# Antibody substitutions at a mixed-charge site on ISC1217

The site on the archaeal transposase ISC1217 posed a problem of mixed chemistry. Its helices and loops placed acidic, basic and hydrophobic side chains close together, and any polar group covered by a binder would need a partner to replace the water it lost. The binder was an antibody Fv. Every structure and outcome here was computed, and none came from measurement.

Target: MRLLIMEDYFYLLEACVRCYNACKEDFESTVRMISEARGLDPEFTKRVLLSLKERYGSTERYRRLRAQLPEEFPL

Starting Fv: VH: QVQLQQSGPRLVRPSQTLSLTCAISGDSVTNQYASWNWIRQSPSRGLEWLGYTMYIGGWFNDYAVSVKSRITVNPDTSRNQFTLQLNSVTPEDTALYYCARYTERGYFDYWGQGTLVTVSS VL: QSALTQPASVSGSPGQSITISCTGTSSDIGGYNAVSWYQQHPDKAPKVLLYYRNKLASGVSSRFSGSKSGNTASLTISGLQAEDQADYHCSSYDSKTGYVFGGGTKLTVL

Modelled complex:
């Protein structure tokens, strides 16, 4: 896990979707929860997630997953 | 191993810009699993995080609310370093300044040697 | 004013155990397990002891241990030694303000 590749980004986006579906919390709480489950710093998790739209925003995989999250999430 | 070497002036006049540099060896400023931070320490405030620069598919910055209007942290990939610029300094900015690496696991694992900056007329 | 509250000083005798508290709020300590502890000797940069509330950093003695309950994290040093005399700082993440530190605790070994 020394290079971030597309699957690493989508791993966290999928975790975000699952966590939101289970708990229905805001973005910061969702980042906090998925970070804790994975032993990650919350700021790292947040920055990976926030980079998804610019890097992969045109992909069908991104659009499908993003649609499952509230519009107010800054994704 | 990873080493952080600081440089910059130790005396700055009020209203001027404080500029410090942190040179990295044993790692890259573009390491996507790290953020590159400035932290200062004073008797009255203790340790105070100021801000970072971080590369994850692009450059990100975040800054402490207390200095956000005056601070910039910039990477320099060609020299493998990052800088602090703090504008419009006052005597309250007098402190021992550190650069530090922060890991994706949530701690500052390598620190520079520290630079005592005095803001005085 | 530090975002996280630590006692200004604590003391102990060699061989004893001491505990240093670090109290925040639900937005930092209470909400995150990413709490870290740093030891700082005079004229030296801080050195990480513990991260993720209770994990030992590389090369750190198992005499250092950590825990968290509610909004309070704790650092415990067992088998106190003269070289443990130093300042100790806690740190956490706050989603609104970024990384935060406690005010620091001076440990005196008598």
């Amino acid at each position: 896990m020394r290079l971030l590749i597309m699957e690493d980004y989508f791993y966290l986006l999928e975790a975000c979707v699952r966590c939101y579906n289970a708990c229905k919390e805001d973005f910061e709480s969702t980042v906090r929860m998925i970070s804790e489950a994975r032993g990650l710093d919350p700021e790292f998790t947040k920055r990976v997630l926030l980079s998804l739209k610019e890097r992969y925003g045109s992909t069908e995989r991104y659009r499908r997953l993003r649609a499952q999250l509230p519009e107010e999430f800054p994704l | 191993q990873v080493q952080l070497q600081q440089s910059g002036p130790r005396l700055v006049r009020p209203s001027q810009t404080l500029s410090l540099t942190c040179a990295i060896s044993g790692d890259s400023v573009t390491n996507q699993y790290a953020s590159w931070n400035w932290i200062r320490q004073s008797p009255s405030r203790g340790l105070e995080w100021l801000g970072y620069t971080m590369y994850i598919g692009g450059w990100f910055n975040d800054y402490a609310v207390s200095v956000k209007s005056r601070i910039t942290v910039n990477p320099d990939t060609s020299r493998n370093q990052f800088t602090l610029q703090l504008n419009s300094v006052t005597p309250e900015d007098t402190a021992l300044y550190y650069c530090a690496r922060y890991t994706e696991r949530g701690y500052f694992d390598y620190w520079g040697q520290g630079t005592l900056v005095t803001v005085s007329s | 004013q530090s975002a996280l509250t630590q006692p200004a000083s604590v003391s102990g005798s060699p061989g004893q155990s001491i505990t240093i508290s670090c109290t925040g709020t639900s937005s930092d300590i209470g909400g995150y397990n990413a709490v870290s502890w740093y030891q700082q000797h005079p004229d030296k940069a801080p050195k990480v002891l513990l991260y993720y509330r209770n994990k030992l950093a590389s090369g750190v003695s198992s005499r250092f241990s950590g825990s968290k309950s509610g909004n309070t994290a704790s650092l415990t040093i067992s088998g106190l030694q003269a070289e443990d005399q130093a300042d100790y700082h806690c740190s956490s993440y706050d989603s609104k303000t970024g990384y935060v530190f406690g005010g620091g605790t001076k440990l005196t070994v008598l």

Numbering ran sequentially along each chain, with no antibody scheme. Binder residues are marked VH or VL, and unmarked residues belong to the target. Each design was compared with the reference, the best design up to that point.

## Design 1: VH Gln60 and VL Arg99

With glutamine in place of VH Phe60 and arginine in place of VL Tyr99, predicted binding was better than that of the starting Fv. VH Gln60 still lay against Arg47, though no longer against Ser51. At VL 99, a hydrogen bond to Asp41 became a salt bridge. Both substitutions put polar groups beside target charges, but their effects could not be separated. Both were carried forward.

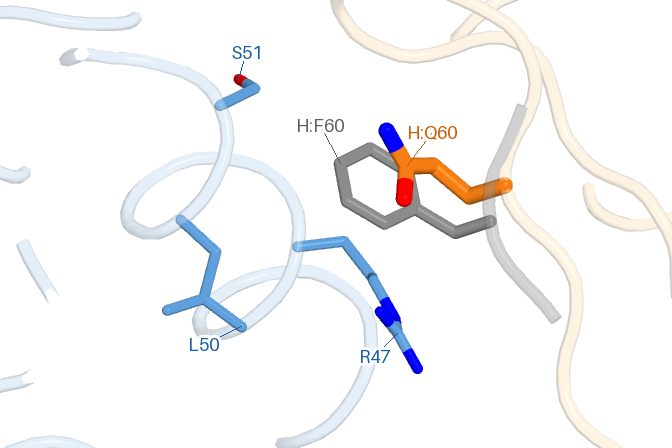
Glutamine in place of VH Phe60 near Arg47, Leu50 and Ser51, with the old side chain gray, the new one orange and target residues blue. Only one of the repeated predictions is pictured each time, with dashes for its possible hydrogen bonds; some don't hold up in repeat predictions, and the text doesn't count them.

## Design 2: VH Leu102

With leucine in place of VH Tyr102, binding was expected to decrease. The tyrosine had rested on Asp41 and hydrogen-bonded to it, whereas leucine only grazed Ala37 in an altered pose. Removing a donor from the carboxylate was a plausible cost. The reference stood.

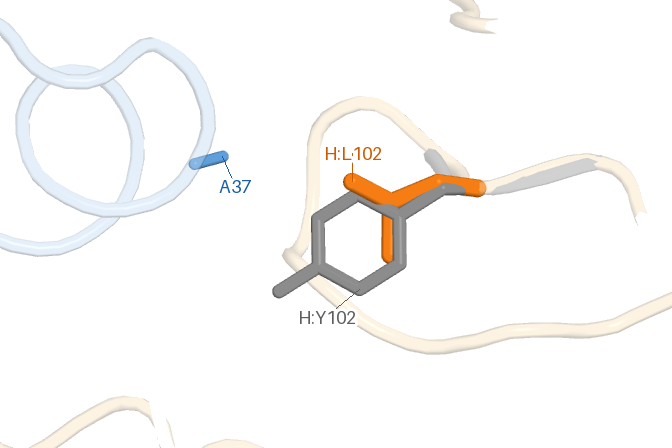
Leucine in place of VH Tyr102 near Ala37, with the old binder overlaid on the new pose.

## Design 3: VH Asp104

Once aspartate stood in place of VH Glu104, the modelled interaction was severely undermined. Either acid contacted Phe44 and made a backbone-to-backbone hydrogen bond with Asp41, so the local contacts did not explain the drop. Elsewhere, two hydrogen bonds appeared, but VL Arg99 lost its salt bridge to Asp41 and VL Tyr52 its bond to the Ser35 backbone, suggesting an indirect effect. The substitution was dropped.

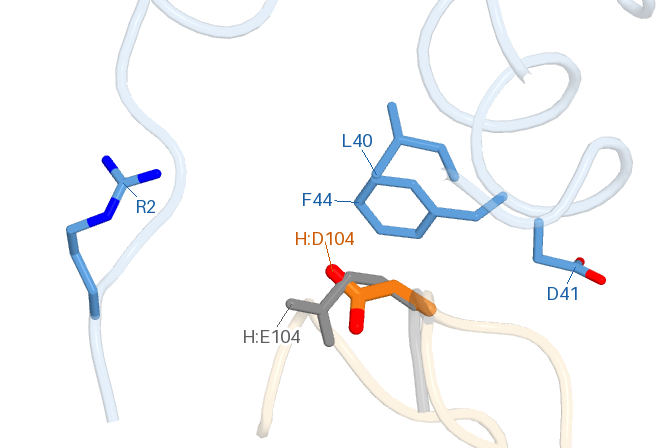
Aspartate in place of VH Glu104 near Arg2, Leu40, Asp41 and Phe44.

## Design 4: VH Gln52, VH Leu60 and VH Tyr104

Glutamine in place of VH Tyr52, leucine in place of VH Gln60 and tyrosine in place of VH Glu104 made the predicted interaction far weaker. VH Gln52 kept a hydrogen bond to Glu43 but lost the one to Arg47, which VH Leu60 scarcely reached. VH Tyr104 added packing against Met1 and Leu40, while the VL Arg99 salt bridge disappeared. The polar losses may have outweighed the added packing. None was kept.

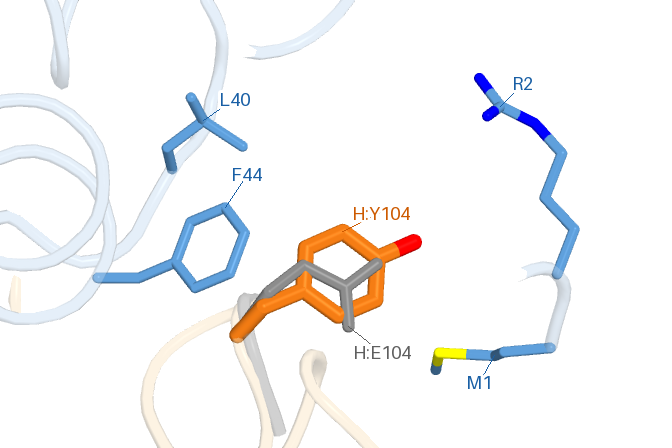
Tyrosine in place of VH Glu104 near Met1, Arg2, Leu40 and Phe44.

## Design 5: VH Tyr104 and VL Arg95

The design with tyrosine in place of VH Glu104 and arginine in place of VL Ser95 was predicted to associate about as readily as the reference. The tyrosine again reached Met1 and Leu40. Where serine had only brushed Glu28, VL Arg95 formed a salt bridge with Asp26 and a hydrogen bond with Ser29, but also approached the like-charged Arg32. Gains and repulsion may have cancelled, and the reference was retained.

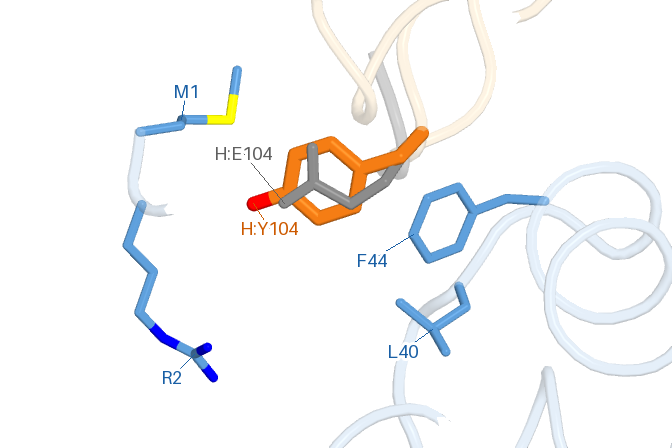
Tyrosine in place of VH Glu104, shown with Met1, Arg2, Leu40 and Phe44.

## Design 6: VH Leu102, VH Ser104 and VL Val53

With leucine in place of VH Tyr102, serine in place of VH Glu104 and valine in place of VL Arg53, the prediction was that binding would improve. VH Leu102 gave up the hydrogen bond to Asp41, while VH Ser104 preserved the backbone bond and Phe44 contact. Neither residue at VL 53 touched the target steadily. New hydrogen bonds joined the VH Gly57 backbone to Tyr9, VL Tyr32 to Glu28 and VL Tyr52 to the Leu40 backbone. These may have offset the leucine, which had been unfavorable alone. All three substitutions were carried forward.

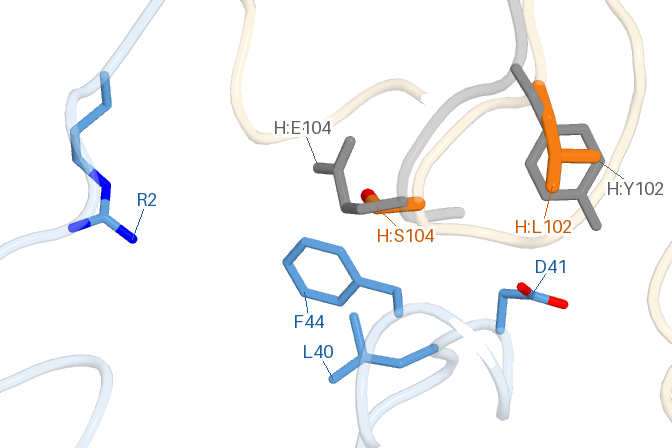
Serine in place of VH Glu104 and leucine in place of VH Tyr102 near Arg2, Leu40, Asp41 and Phe44.

## Design 7: VH Arg106 and VL Asp31

With arginine in place of VH Gly106 and aspartate in place of VL Gly31, predicted binding was far worse than the reference's. The glycines had lightly touched Asp41 and Arg32, respectively. Although the new charges looked complementary, no reliable pose emerged, so crowding or backbone strain remained conjecture. Both were discarded.

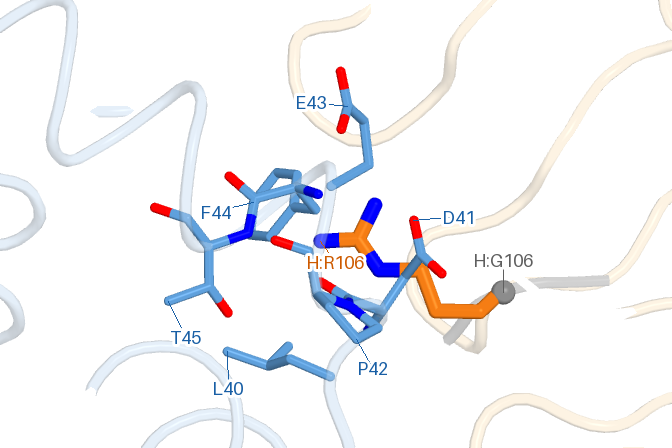
Arginine in place of VH Gly106, overlaid on the earlier pose beside Leu40 through Thr45.

## Design 8: VL Tyr99

With tyrosine back in place of VL Arg99, binding was expected to increase. The salt bridge to Asp41 gave way to a hydrogen bond and packing. Elsewhere, VL Tyr93 bonded to Glu43 and VL Ser95 to Glu28, while three other hydrogen bonds were lost. In this background, a ring bearing a neutral donor apparently suited Asp41 better than a countercharge. This design became the reference.

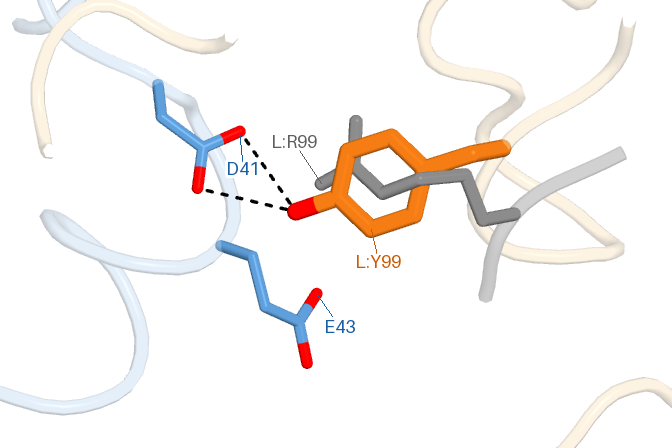
Tyrosine in place of VL Arg99 near Asp41 and Glu43.

## Design 9: VH Leu57 and VL Gln31

Once leucine stood in place of VH Gly57 and glutamine in place of VL Gly31, the computed interaction was greatly weakened. VH Gly57 had skimmed Tyr9, Ser51 and Glu54, and VL Gly31 had skimmed Arg32 and Glu36. Larger residues may not have fitted, but the pose was too uncertain to tell. Neither was kept.

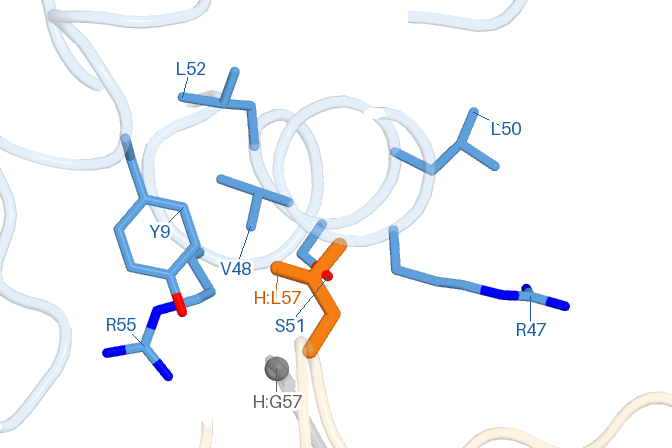
Leucine in place of VH Gly57, overlaid on the earlier pose near Tyr9, Val48, Ser51 and Arg55.

## Design 10: VH Tyr104 and VH Ser106

Tyrosine in place of VH Ser104 and serine in place of VH Gly106 made the predicted interaction stronger. VH Tyr104 kept the backbone bond to Asp41 and extended the packing from Phe44 to Met1 and Leu40, a hydrophobic patch suited to a ring. VH Ser106 hydrogen-bonded to Asp41, which glycine had hardly reached. Either or both could have supplied the gain, and both were carried forward.

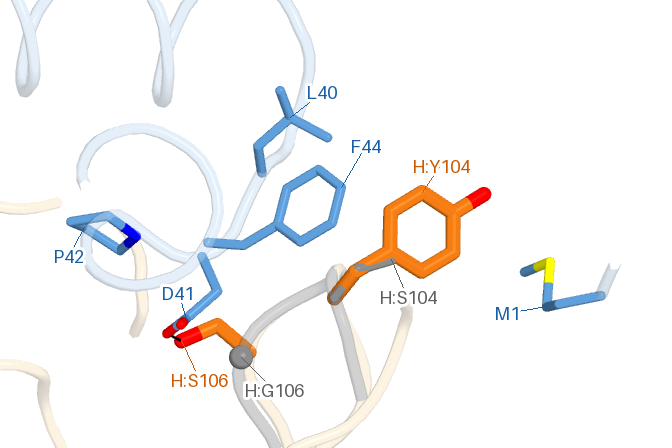
Tyrosine in place of VH Ser104 and serine in place of VH Gly106 near Met1, Leu40, Asp41 and Phe44.

## Design 11: VH Val31, VH Ile33 and VH Glu60

The design with valine in place of VH Asn31, isoleucine in place of VH Tyr33 and glutamate in place of VH Gln60 was predicted to associate far less readily. Previously, VH Asn31 had grazed Met1, VH Tyr33 had covered Met1, Leu4 and Phe44, and VH Gln60 had hydrogen-bonded to Arg47. Losing the ring was a possible cause, but no dependable pose was available to check it. The reference stood.

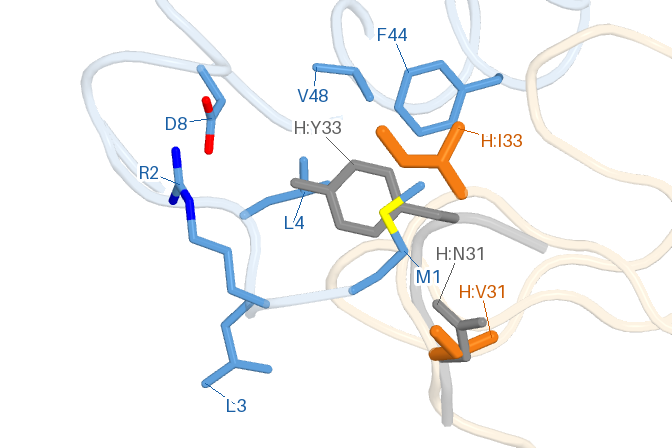
Isoleucine in place of VH Tyr33 and valine in place of VH Asn31, overlaid on the earlier pose near Met1, Leu4 and Phe44.

## Design 12: VH Leu105 and VL His99

With leucine in place of VH Arg105 and histidine in place of VL Tyr99, the prediction was that binding would be badly compromised. The arginine had donated hydrogen bonds to the backbone of Arg38 and Gly39, which a leucine side chain could not do. Histidine still bonded to Asp41 but lost the packing against Asp41 and Glu43. Either loss could have mattered, and both substitutions were dropped.

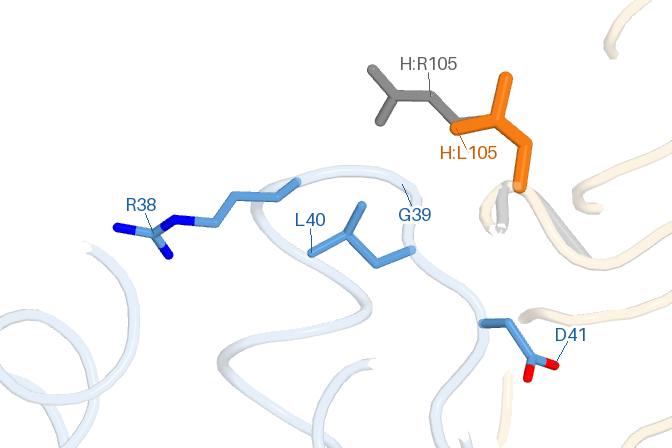
Leucine in place of VH Arg105 near Arg38, Gly39, Leu40 and Asp41.

## Design 13: VH Lys104 and VL Arg93

With lysine in place of VH Tyr104 and arginine in place of VL Tyr93, computed binding was much worse. One ring had covered Met1, Leu40 and Phe44, and the other had lain against Pro42 and bonded to Glu43. Flexible cations probably replaced these surfaces poorly, though the complex could not be placed with confidence. Neither was retained.

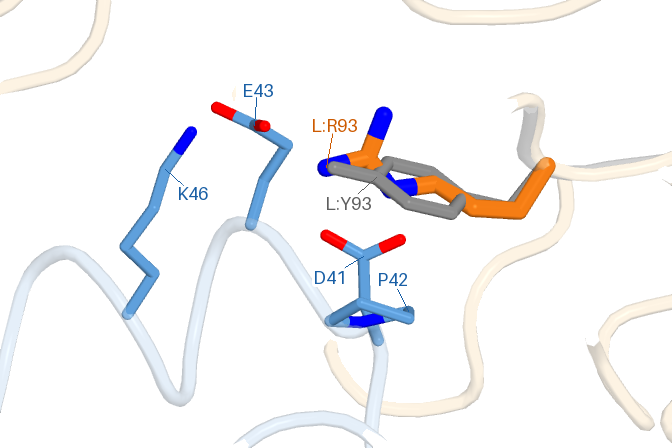
Arginine in place of VL Tyr93, overlaid on the earlier pose near Asp41, Pro42, Glu43 and Lys46.

## Design 14: VH Lys105 and VL Pro32

With lysine in place of VH Arg105 and proline in place of VL Tyr32, binding was expected to fall sharply. Lysine kept the charge but lost the bonds to the Arg38 and Gly39 backbone, suggesting that they depended on the branched guanidinium group. Proline contacted Arg32, Met33 and Glu36 but gave up the Glu28 hydrogen bond and Pro42 packing. The reference was unchanged.

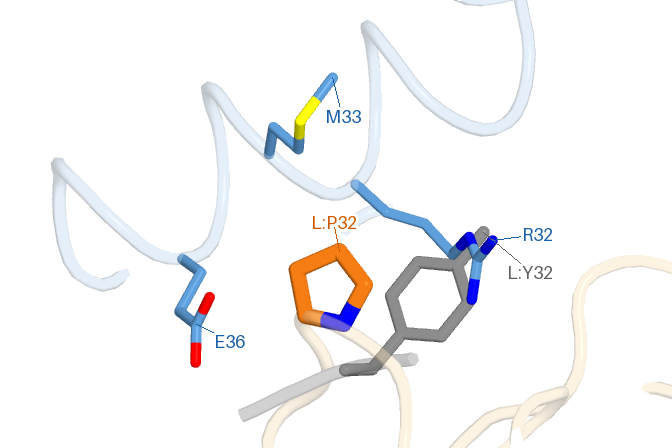
Proline in place of VL Tyr32 near Arg32, Met33 and Glu36, with the old binder overlaid on the new pose.

## Design 15: VL Phe32 and VL Asp52

Once phenylalanine stood in place of VL Tyr32 and aspartate in place of VL Tyr52, the modelled interaction was heavily undermined. Phenylalanine kept the packing on Arg32 and Pro42 but lacked a hydroxyl for Glu28. Aspartate merely brushed Gly39, losing the bonds to the Ser35 and Leu40 backbone and the packing along Glu36, Gly39 and Leu40. That broader loss may have dominated, although it was not tested alone. Both were discarded.

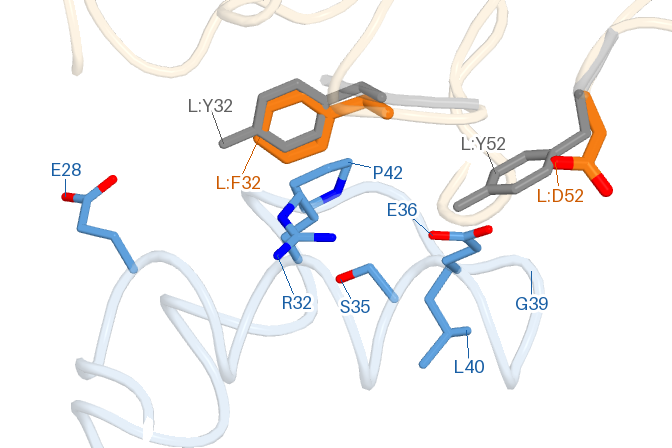
Phenylalanine in place of VL Tyr32 and aspartate in place of VL Tyr52 near Glu28, Arg32, Ser35, Glu36 and Leu40.

## The final design and the target's preferences

Design 10 was the best overall, with a confidently modelled interface and far better predicted binding than the start. It differed from the start by VH Gln60, VH Leu102, VH Tyr104, VH Ser106 and VL Val53.

Final Fv: VH: QVQLQQSGPRLVRPSQTLSLTCAISGDSVTNQYASWNWIRQSPSRGLEWLGYTMYIGGWQNDYAVSVKSRITVNPDTSRNQFTLQLNSVTPEDTALYYCARLTYRSYFDYWGQGTLVTVSS VL: QSALTQPASVSGSPGQSITISCTGTSSDIGGYNAVSWYQQHPDKAPKVLLYYVNKLASGVSSRFSGSKSGNTASLTISGLQAEDQADYHCSSYDSKTGYVFGGGTKLTVL

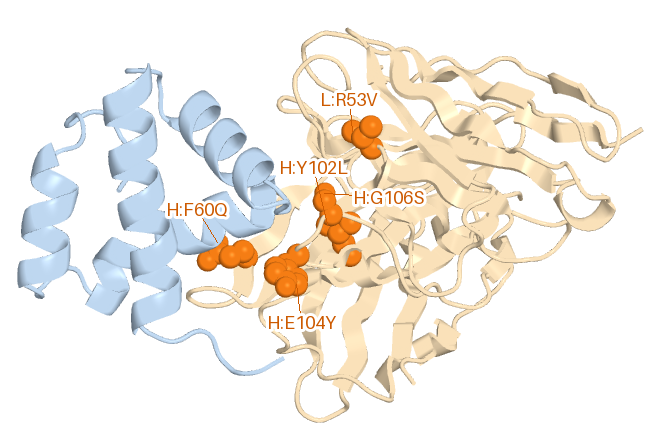
The final complex, with the target pale blue, the binder pale orange and side chains that differ from the start as orange spheres.

The predictions favored a binder that surrounded the Gly39 to Asp41 loop with hydrogen bonds. Asp41 took hydroxyls from VH Ser106 and VL Tyr99 and a backbone bond from VH 104, while VH Arg105 and VL Tyr52 engaged the neighboring backbone. Aromatic rings at VH 33 and VH 104, with VH Ile56, covered the hydrophobic surface around Phe44. Tyrosines at VH 52, VL 93 and VL 32 combined packing with bonds to Glu43 or Glu28, and neutral, polar VH Gln60 partnered Arg47.

The predictions disfavored aspartate at VH 104, and leucine at VH 102 when introduced alone. They also went against designs that replaced VH Arg105, traded interface tyrosines for charged residues, or put long side chains at VH 57, VH 106 or VL 31, although those cautions rested on combined substitutions.